A tryptophan sits at the surface of bacterial thioredoxin, just ahead of the paired cysteines with which this protein reduces disulfides. It marks one edge of the site explored here with an 81-residue minibinder.

The target sequence is MVIKITSVEQFDELINKNKVLVDFYADWCPPCRMIAPILEDVAKEVNNGVVIAKVDVDAHGSIAGRYNIFSIPTMILFEKGKEVRKQVGILPKDRLIAFIG

The starting binder is SYFKNPSDEEMQEVYQEVERKVERKVRELKRRNPDGKLSEEEQEEVMREIADYLRNEVGLLEDEIEMVLFMFAWYIKRLAQ

Predicted complex (target, then binder):
């Protein structure tokens, strides 16, 4: 399932303990809404221990600022608490699976 | 692919250029204002510059341009503060 981030502390703990794909989004953002069901499908299919989470940039501007988010949707893959890869924009499911690695 | 041209890979370079143009234009407009902020009209001016770039230099279709503008709308508002 896709975890909705509710605090900075939760976010920090998650990325430090797991391999995490994070979707930066806003509710009013049409391209963000297009990727949401794709993320849910990917969460069902990926079996490599990755955690999938999402951050509402309106609620958590401090997290978005920390990672220099300039557009939404933007996805960042975290390993060992560090940004490994960043992808801007909408991806089809197969490209998103490949992005996770 | 969501874009006909350029490819999804080529669009990553386009997004980087949009980011740079947004930052540059916002900085320019802020220098004109005593409070260092951008009005809604000035934010639209940033949007028009981005749209012109996407149309004339990148060659995106109008609905594709609109999608990219939505992608950067949050950032433009944030910088306008």
């Amino acid at each position: 399932m896709v975890i909705k981030i509710t605090s900075v502390e939760q976010f920090d703990e998650l990325i430090n303990k797991n391999k995490v794909l994070v979707d930066f989004y806003a509710d009013w953002c049409p391209p963000c809404r297009m990727i949401a069901p794709i993320l849910e499908d990917v969460a069902k299919e990926v079996n490599n221990g990755v955690v999938i989470a999402k951050v509402d940039v309106d609620a958590h501007g401090s997290i978005a600022g920390r990672y220099n988010i300039f557009s939404i949707p933007t996805m960042i893959l975290f390993e060992k608490g560090k940004e490994v890869r960043k992808q801007v924009g909408i991806l089809p499911k197969d490209r998103l699976i490949a992005f996770i690695g | 692919s969501y874009f006909k041209n350029p490819s999804d890979e080529e669009m990553q370079e386009v997004y980087q250029e949009v980011e740079r143009k947004v930052e540059r234009k916002v900085r320019e407009l802020k220098r004109r204002n005593p409070d260092g902020k951008l009005s809604e009209e000035e934010q639209e001016e940033v949007m028009r510059e981005i749209a012109d770039y996407l149309r004339n230099e990148v060659g995106l279709l109008e609905d594709e341009i609109e999608m990219v503008l939505f992608m950067f709308a949050w950032y433009i508002k944030r910088l306008a503060q």

All structures and effects on binding come from modelling, and none has been checked by experiment. Each design mutates the parent sequence, the best one so far, and is compared with it.

Q: What happens if binder phenylalanine 70 goes to tryptophan and methionine 71 to glutamine, both in helix 3?

A: The design comes out far ahead in the prediction and becomes the parent sequence. The starting binder has no reliable placement, but now Trp70 lies against the target's Trp28, Pro30 and Pro31. Gln71 touches target Pro31 and Ile72 and hydrogen bonds to the backbone of Ile90, while backbone hydrogen bonds also link it to Ser71 and Ile72. A broad ring suits prolines and an amide can bond where methionine cannot, so either mutation may contribute.

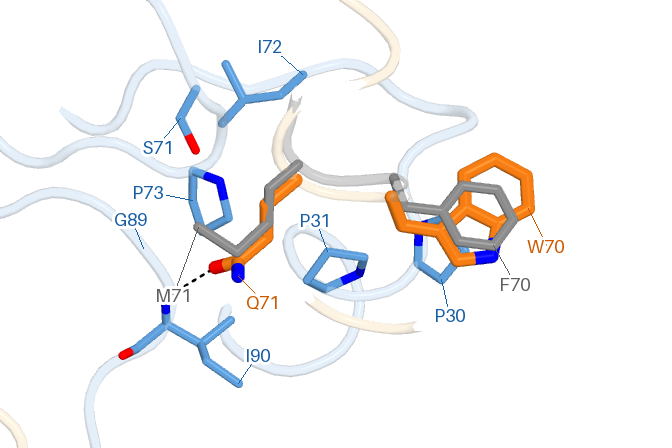
Phenylalanine 70 to tryptophan and methionine 71 to glutamine, with old side chains gray, new ones orange, and target residues including Pro30, Pro31, Ile72 and Ile90 blue. Each close-up shows one of several predicted models, with close polar atoms joined by dashes; the discussion ignores those that don't recur across predictions.

Q: How about lysine 4 to alanine, in a loop, with aspartate 8 to glutamate, in helix 1?

A: Predicted affinity is lower. Position 4 has no lasting contact either way. Asp8 touches target Leu91 and forms a salt bridge with Arg95, whereas the longer Glu8 keeps only Leu91. The missing bridge may contribute.

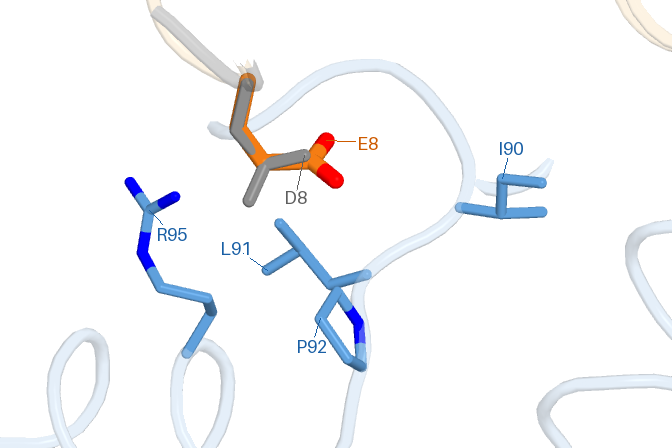
Aspartate 8 to glutamate near target Leu91 and Arg95.

Q: Suppose tyrosine 2, in a loop, goes to histidine and phenylalanine 72, in helix 3, to leucine?

A: This falls far behind in the prediction, with no dependable placement. In the parent sequence, Tyr2 covers the target's nonpolar Met34, Ile90, Leu91 and Pro92, and Phe72 rests on target Phe70 and Ser71. Both replacements are smaller and histidine is more polar, so they probably cover these surfaces less well.

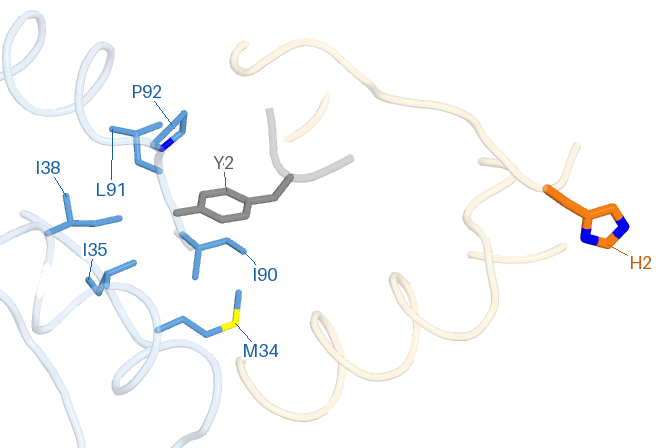
Tyrosine 2 to histidine, laid onto the parent's pose, near target Met34, Ile90, Leu91 and Pro92.

Q: What of glutamate 9 to methionine and glutamine 12 to lysine, both in helix 1?

A: Predicted affinity is much lower, and the binder's position becomes uncertain. Glu9 normally forms a salt bridge with target Arg95, which methionine cannot do. Gln12 lies along the target's strand at Gln87 and Val88, hydrogen bonding to the Val88 backbone, and lysine may be a poor substitute for its neutral amide.

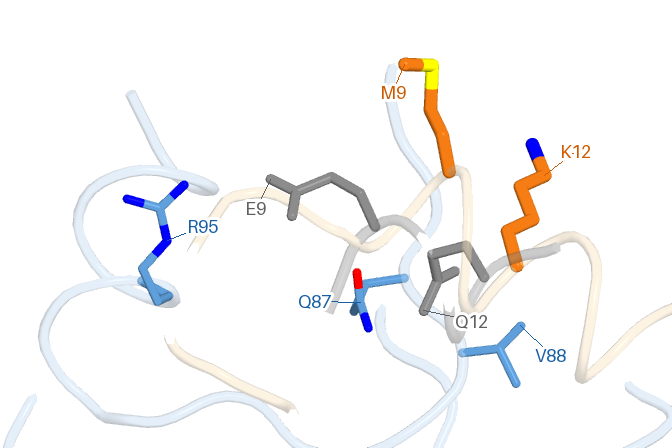
Glutamate 9 to methionine and glutamine 12 to lysine near target Gln87, Val88 and Arg95.

Q: And glutamine 12 to tyrosine, with alanine 73 to valine in helix 3?

A: The pair lands far behind in the prediction. Val73 touches target Trp28 as alanine does, but Tyr12 gives up the strand contacts, hydrogen bond included. Binder Asp8 also leaves target Leu91, and a new bond from binder Tyr2 to the Leu91 backbone apparently cannot compensate.

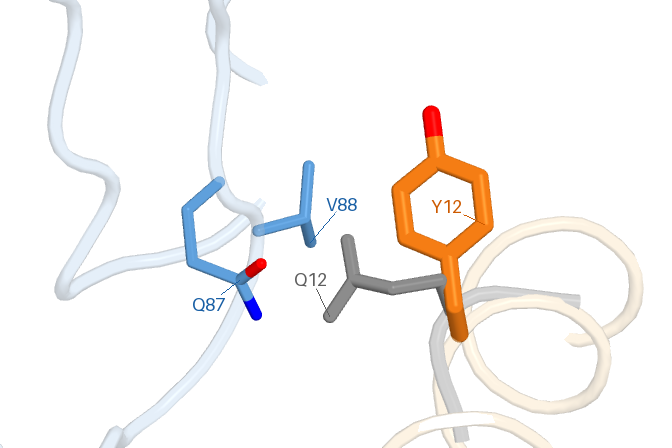
Glutamine 12 to tyrosine near target Gln87 and Val88.

Q: What does aspartate 8 to glutamate do alongside tryptophan 70 to aspartate?

A: Predicted affinity is far lower. The binder cannot be placed reliably, so the fate of the Asp8 salt bridge is unknown. A small charged group seems ill suited to replace the ring covering target Trp28, Pro30 and Pro31.

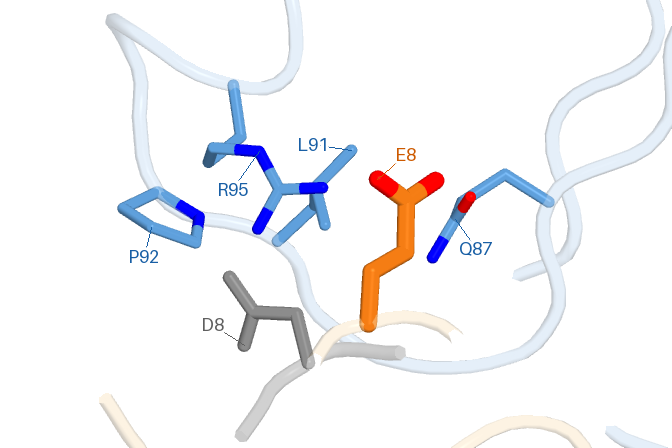
Aspartate 8 to glutamate, laid onto the parent's pose, near target Leu91 and Arg95.

Q: How does glutamate 19 to aspartate, in helix 1, fare with tyrosine 75 to leucine, in helix 3?

A: It comes out behind in the prediction. Both positions touch target Phe70 before and after, and binder Gln16 joins them. Binder Gln71, however, loses its backbone hydrogen bond with target Ser71, so the smaller side chains may shift how the binder sits.

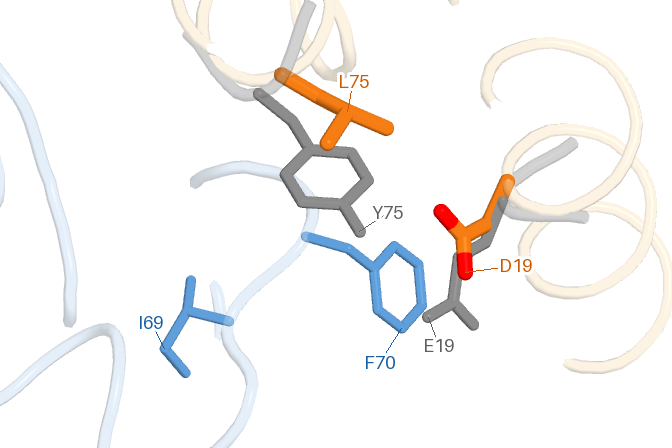
Glutamate 19 to aspartate and tyrosine 75 to leucine near target Ile69 and Phe70.

Q: What if aspartate 8 to glutamate accompanies arginine 78 to aspartate, in helix 3?

A: Predicted affinity is much lower. Glu8 keeps the salt bridge to target Arg95 this time but leaves Leu91, and binder Gln12 slips off target Gln87. Asp78 loses the arginine's hydrogen bond to the backbone of target Gly61. It also reverses the charge, which may matter with target Asp58 close by in the sequence.

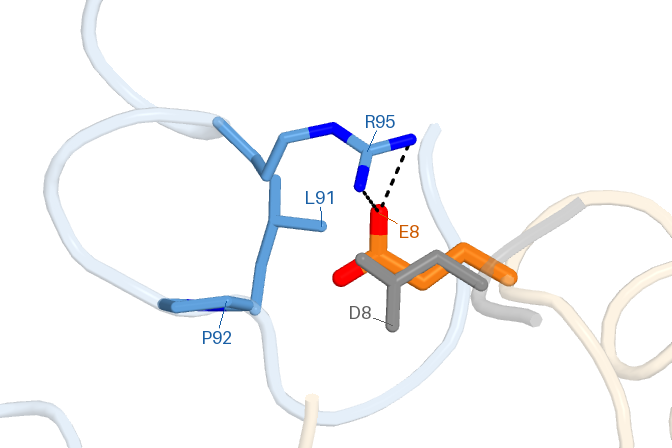
Aspartate 8 to glutamate near target Leu91, Pro92 and Arg95.

Q: Where do tyrosine 2 to valine and glutamate 9 to arginine lead?

A: The design is far behind in the prediction and finds no convincing position. Valine is probably too short to span the target patch from Met34 to Pro92, and Arg9 puts a positive charge where glutamate pairs with target Arg95.

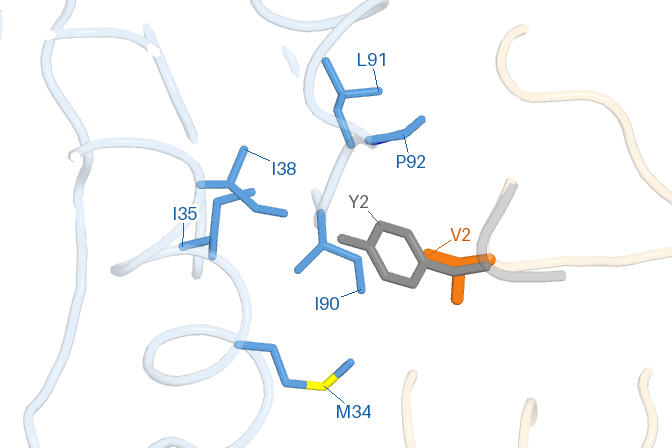
Tyrosine 2 to valine near target Met34, Ile90, Leu91 and Pro92.

Q: What about tyrosine 2 to isoleucine with phenylalanine 72 to threonine?

A: Predicted affinity is far lower. Ile2 holds target Ile90, Leu91 and Pro92 but misses Met34, and Thr72 only grazes target Phe70 and Ser71. Binder Tyr15 and Gln16 now reach that phenylalanine, seemingly without making up for the lost rings.

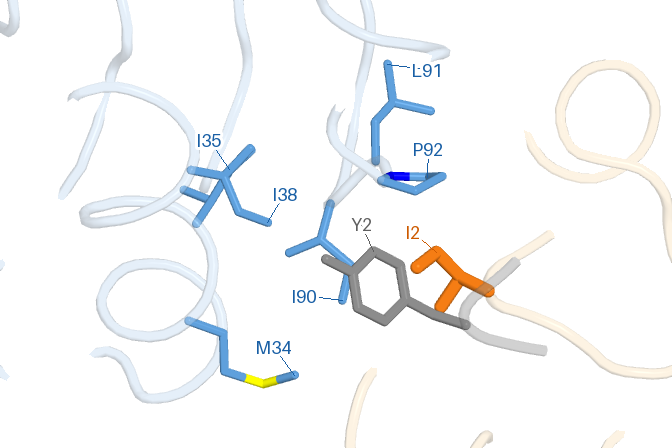
Tyrosine 2 to isoleucine near target Met34, Ile90, Leu91 and Pro92.

Q: What follows from exchanging rings, tryptophan 70 to tyrosine and tyrosine 75 to phenylalanine?

A: This comes out far behind in the prediction. Phe75 still meets target Phe70, and Tyr70 keeps target Pro30 and Pro31 but loses Trp28. The backbone hydrogen bond between binder Gln71 and target Ser71 also goes. Tryptophan's size may be needed to span the site, though neither mutation is tested alone.

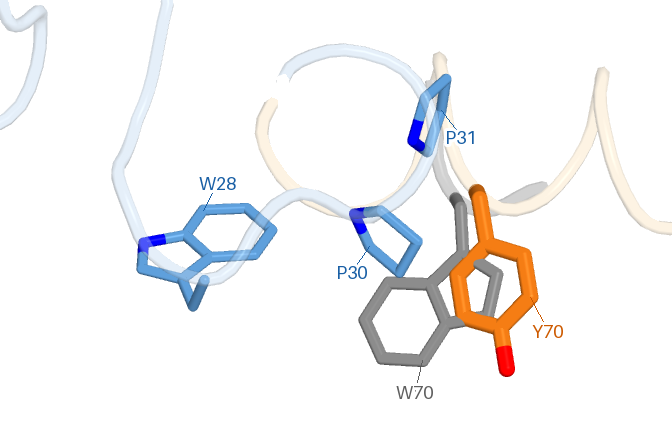
Tryptophan 70 to tyrosine near target Trp28, Pro30 and Pro31.

Q: And aspartate 8 to glutamate with glutamine 71 to glutamate?

A: Predicted affinity is lower. Glu8 touches target Leu91 and Arg95 without the salt bridge. Glu71 stays against target Pro31 and Ile72 and keeps the backbone pairing with Ile72, but the bonds to Ser71 and Ile90 vanish. Unlike glutamine, a charged glutamate side chain has no hydrogen to offer a backbone carbonyl.

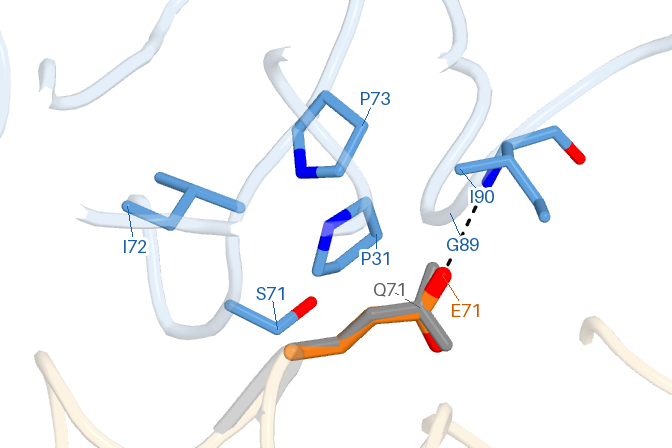
Glutamine 71 to glutamate near target Pro31, Ser71, Ile72 and Ile90.

Q: Suppose tyrosine 2 goes to glutamate and phenylalanine 72 to leucine?

A: The prediction puts it far behind, with no trustworthy placement. Glutamate brings charge to the oily target patch that tyrosine covers, while leucine removes the ring beside target Phe70. Either could be responsible.

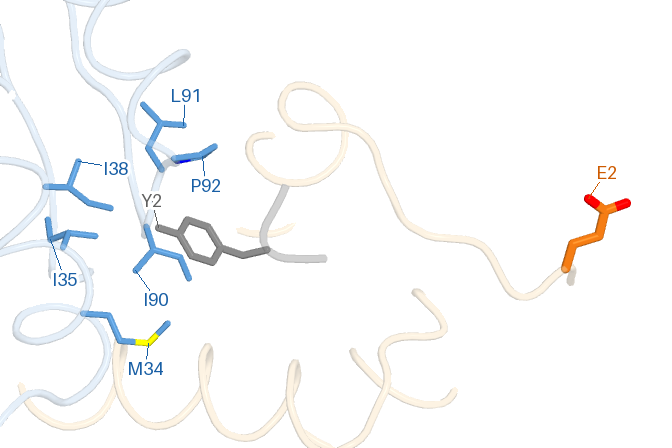
Tyrosine 2 to glutamate, laid onto the parent's pose, near target Met34, Ile90, Leu91 and Pro92.

Q: How do glutamate 9 to asparagine and phenylalanine 72 to methionine compare?

A: Their predicted affinity is much lower. Neutral Asn9 merely brushes target Arg95, without a salt bridge, and Met72 keeps target Phe70 but not Ser71. New contacts, from binder Tyr15 to target Phe70 and binder Met67 to target Pro31, appear insufficient to offset this.

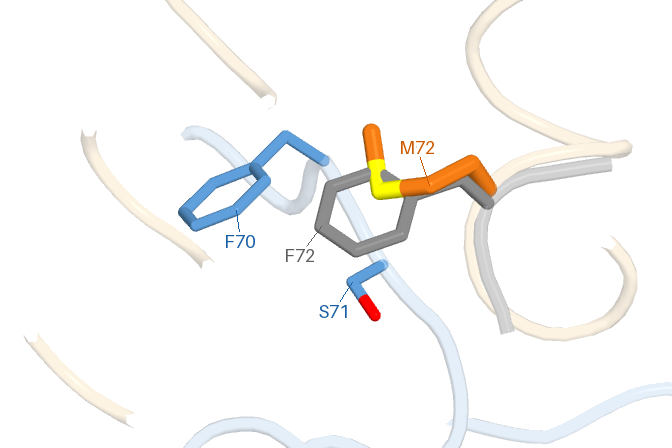
Phenylalanine 72 to methionine near target Phe70 and Ser71.

Q: What about aspartate 8 to glutamate with tyrosine 75 to aspartate?

A: It finishes behind in the prediction. Glu8 retains target Leu91 but loses Arg95. Asp75 still touches target Phe70, as binder Gln16 now does, although a carboxylate is probably a poorer partner for that ring than tyrosine.

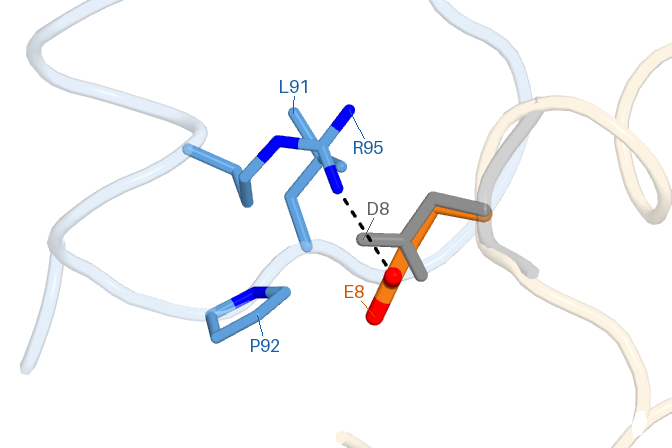
Aspartate 8 to glutamate near target Leu91 and Arg95.

Q: What happens with glutamine 12 to threonine and phenylalanine 72 to proline?

A: Predicted affinity is far lower, and no clear binding position emerges. Threonine may be too short to reach the backbone of target Val88. Proline removes the ring facing target Phe70 and could distort helix 3, right beside the binder's Trp70 and Gln71.

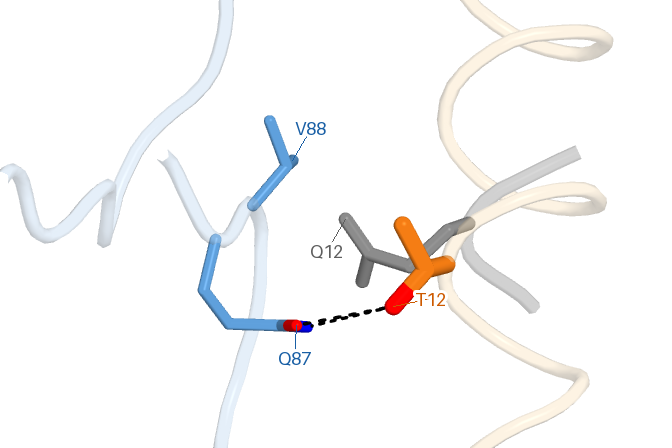
Glutamine 12 to threonine near target Gln87 and Val88.

Q: And glutamate 19 to lysine with arginine 78 to lysine?

A: The design comes out far ahead in the prediction, and both mutations are kept. Lys19 touches target Phe70 as glutamate does, while Lys78 loses the hydrogen bond to target Gly61 and has no lasting contact. The contacts do not explain the gain. Lysine's long chain and positive charge can suit an aromatic ring, but neither mutation can be credited alone.

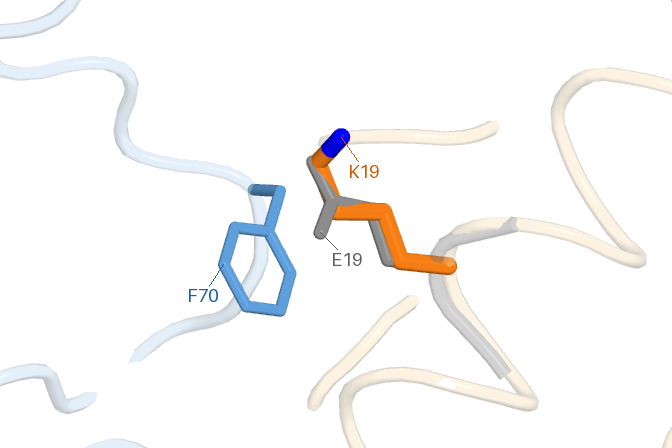
Glutamate 19 to lysine near target Phe70.

This is the best design overall, far ahead of the start in the prediction and confidently placed. It carries Lys19, Trp70, Gln71 and Lys78, and its sequence is SYFKNPSDEEMQEVYQEVKRKVERKVRELKRRNPDGKLSEEEQEEVMREIADYLRNEVGLLEDEIEMVLWQFAWYIKKLAQ

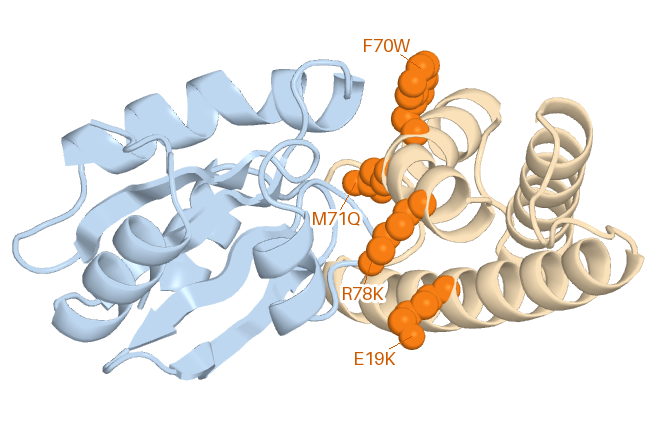
The final complex, with the target pale blue, the binder pale orange, and side chains that differ from the start as orange spheres.

What does this target want from a binder? With the caution that mutations always come in pairs, the predictions favor large aromatics on its nonpolar surfaces: Tyr2 over the target patch from Met34 to Pro92, Trp70 across target Trp28, Pro30 and Pro31, and Phe72 and Tyr75 around target Phe70, joined by Lys19. The unmutated Trp74 also contributes contacts, with target Trp28, Val57, Ala64, Ile69 and Ile72.

For polar contacts, the predictions favor glutamines at binder positions 12 and 71, bonding to the target's backbone, and Asp8 and Glu9 facing target Arg95. They argue against shrinking the aromatics, replacing them with acids, lengthening Asp8, removing the charge at position 9, or putting proline into helix 3. At position 78, the best design keeps a positive charge without the bond to target Gly61.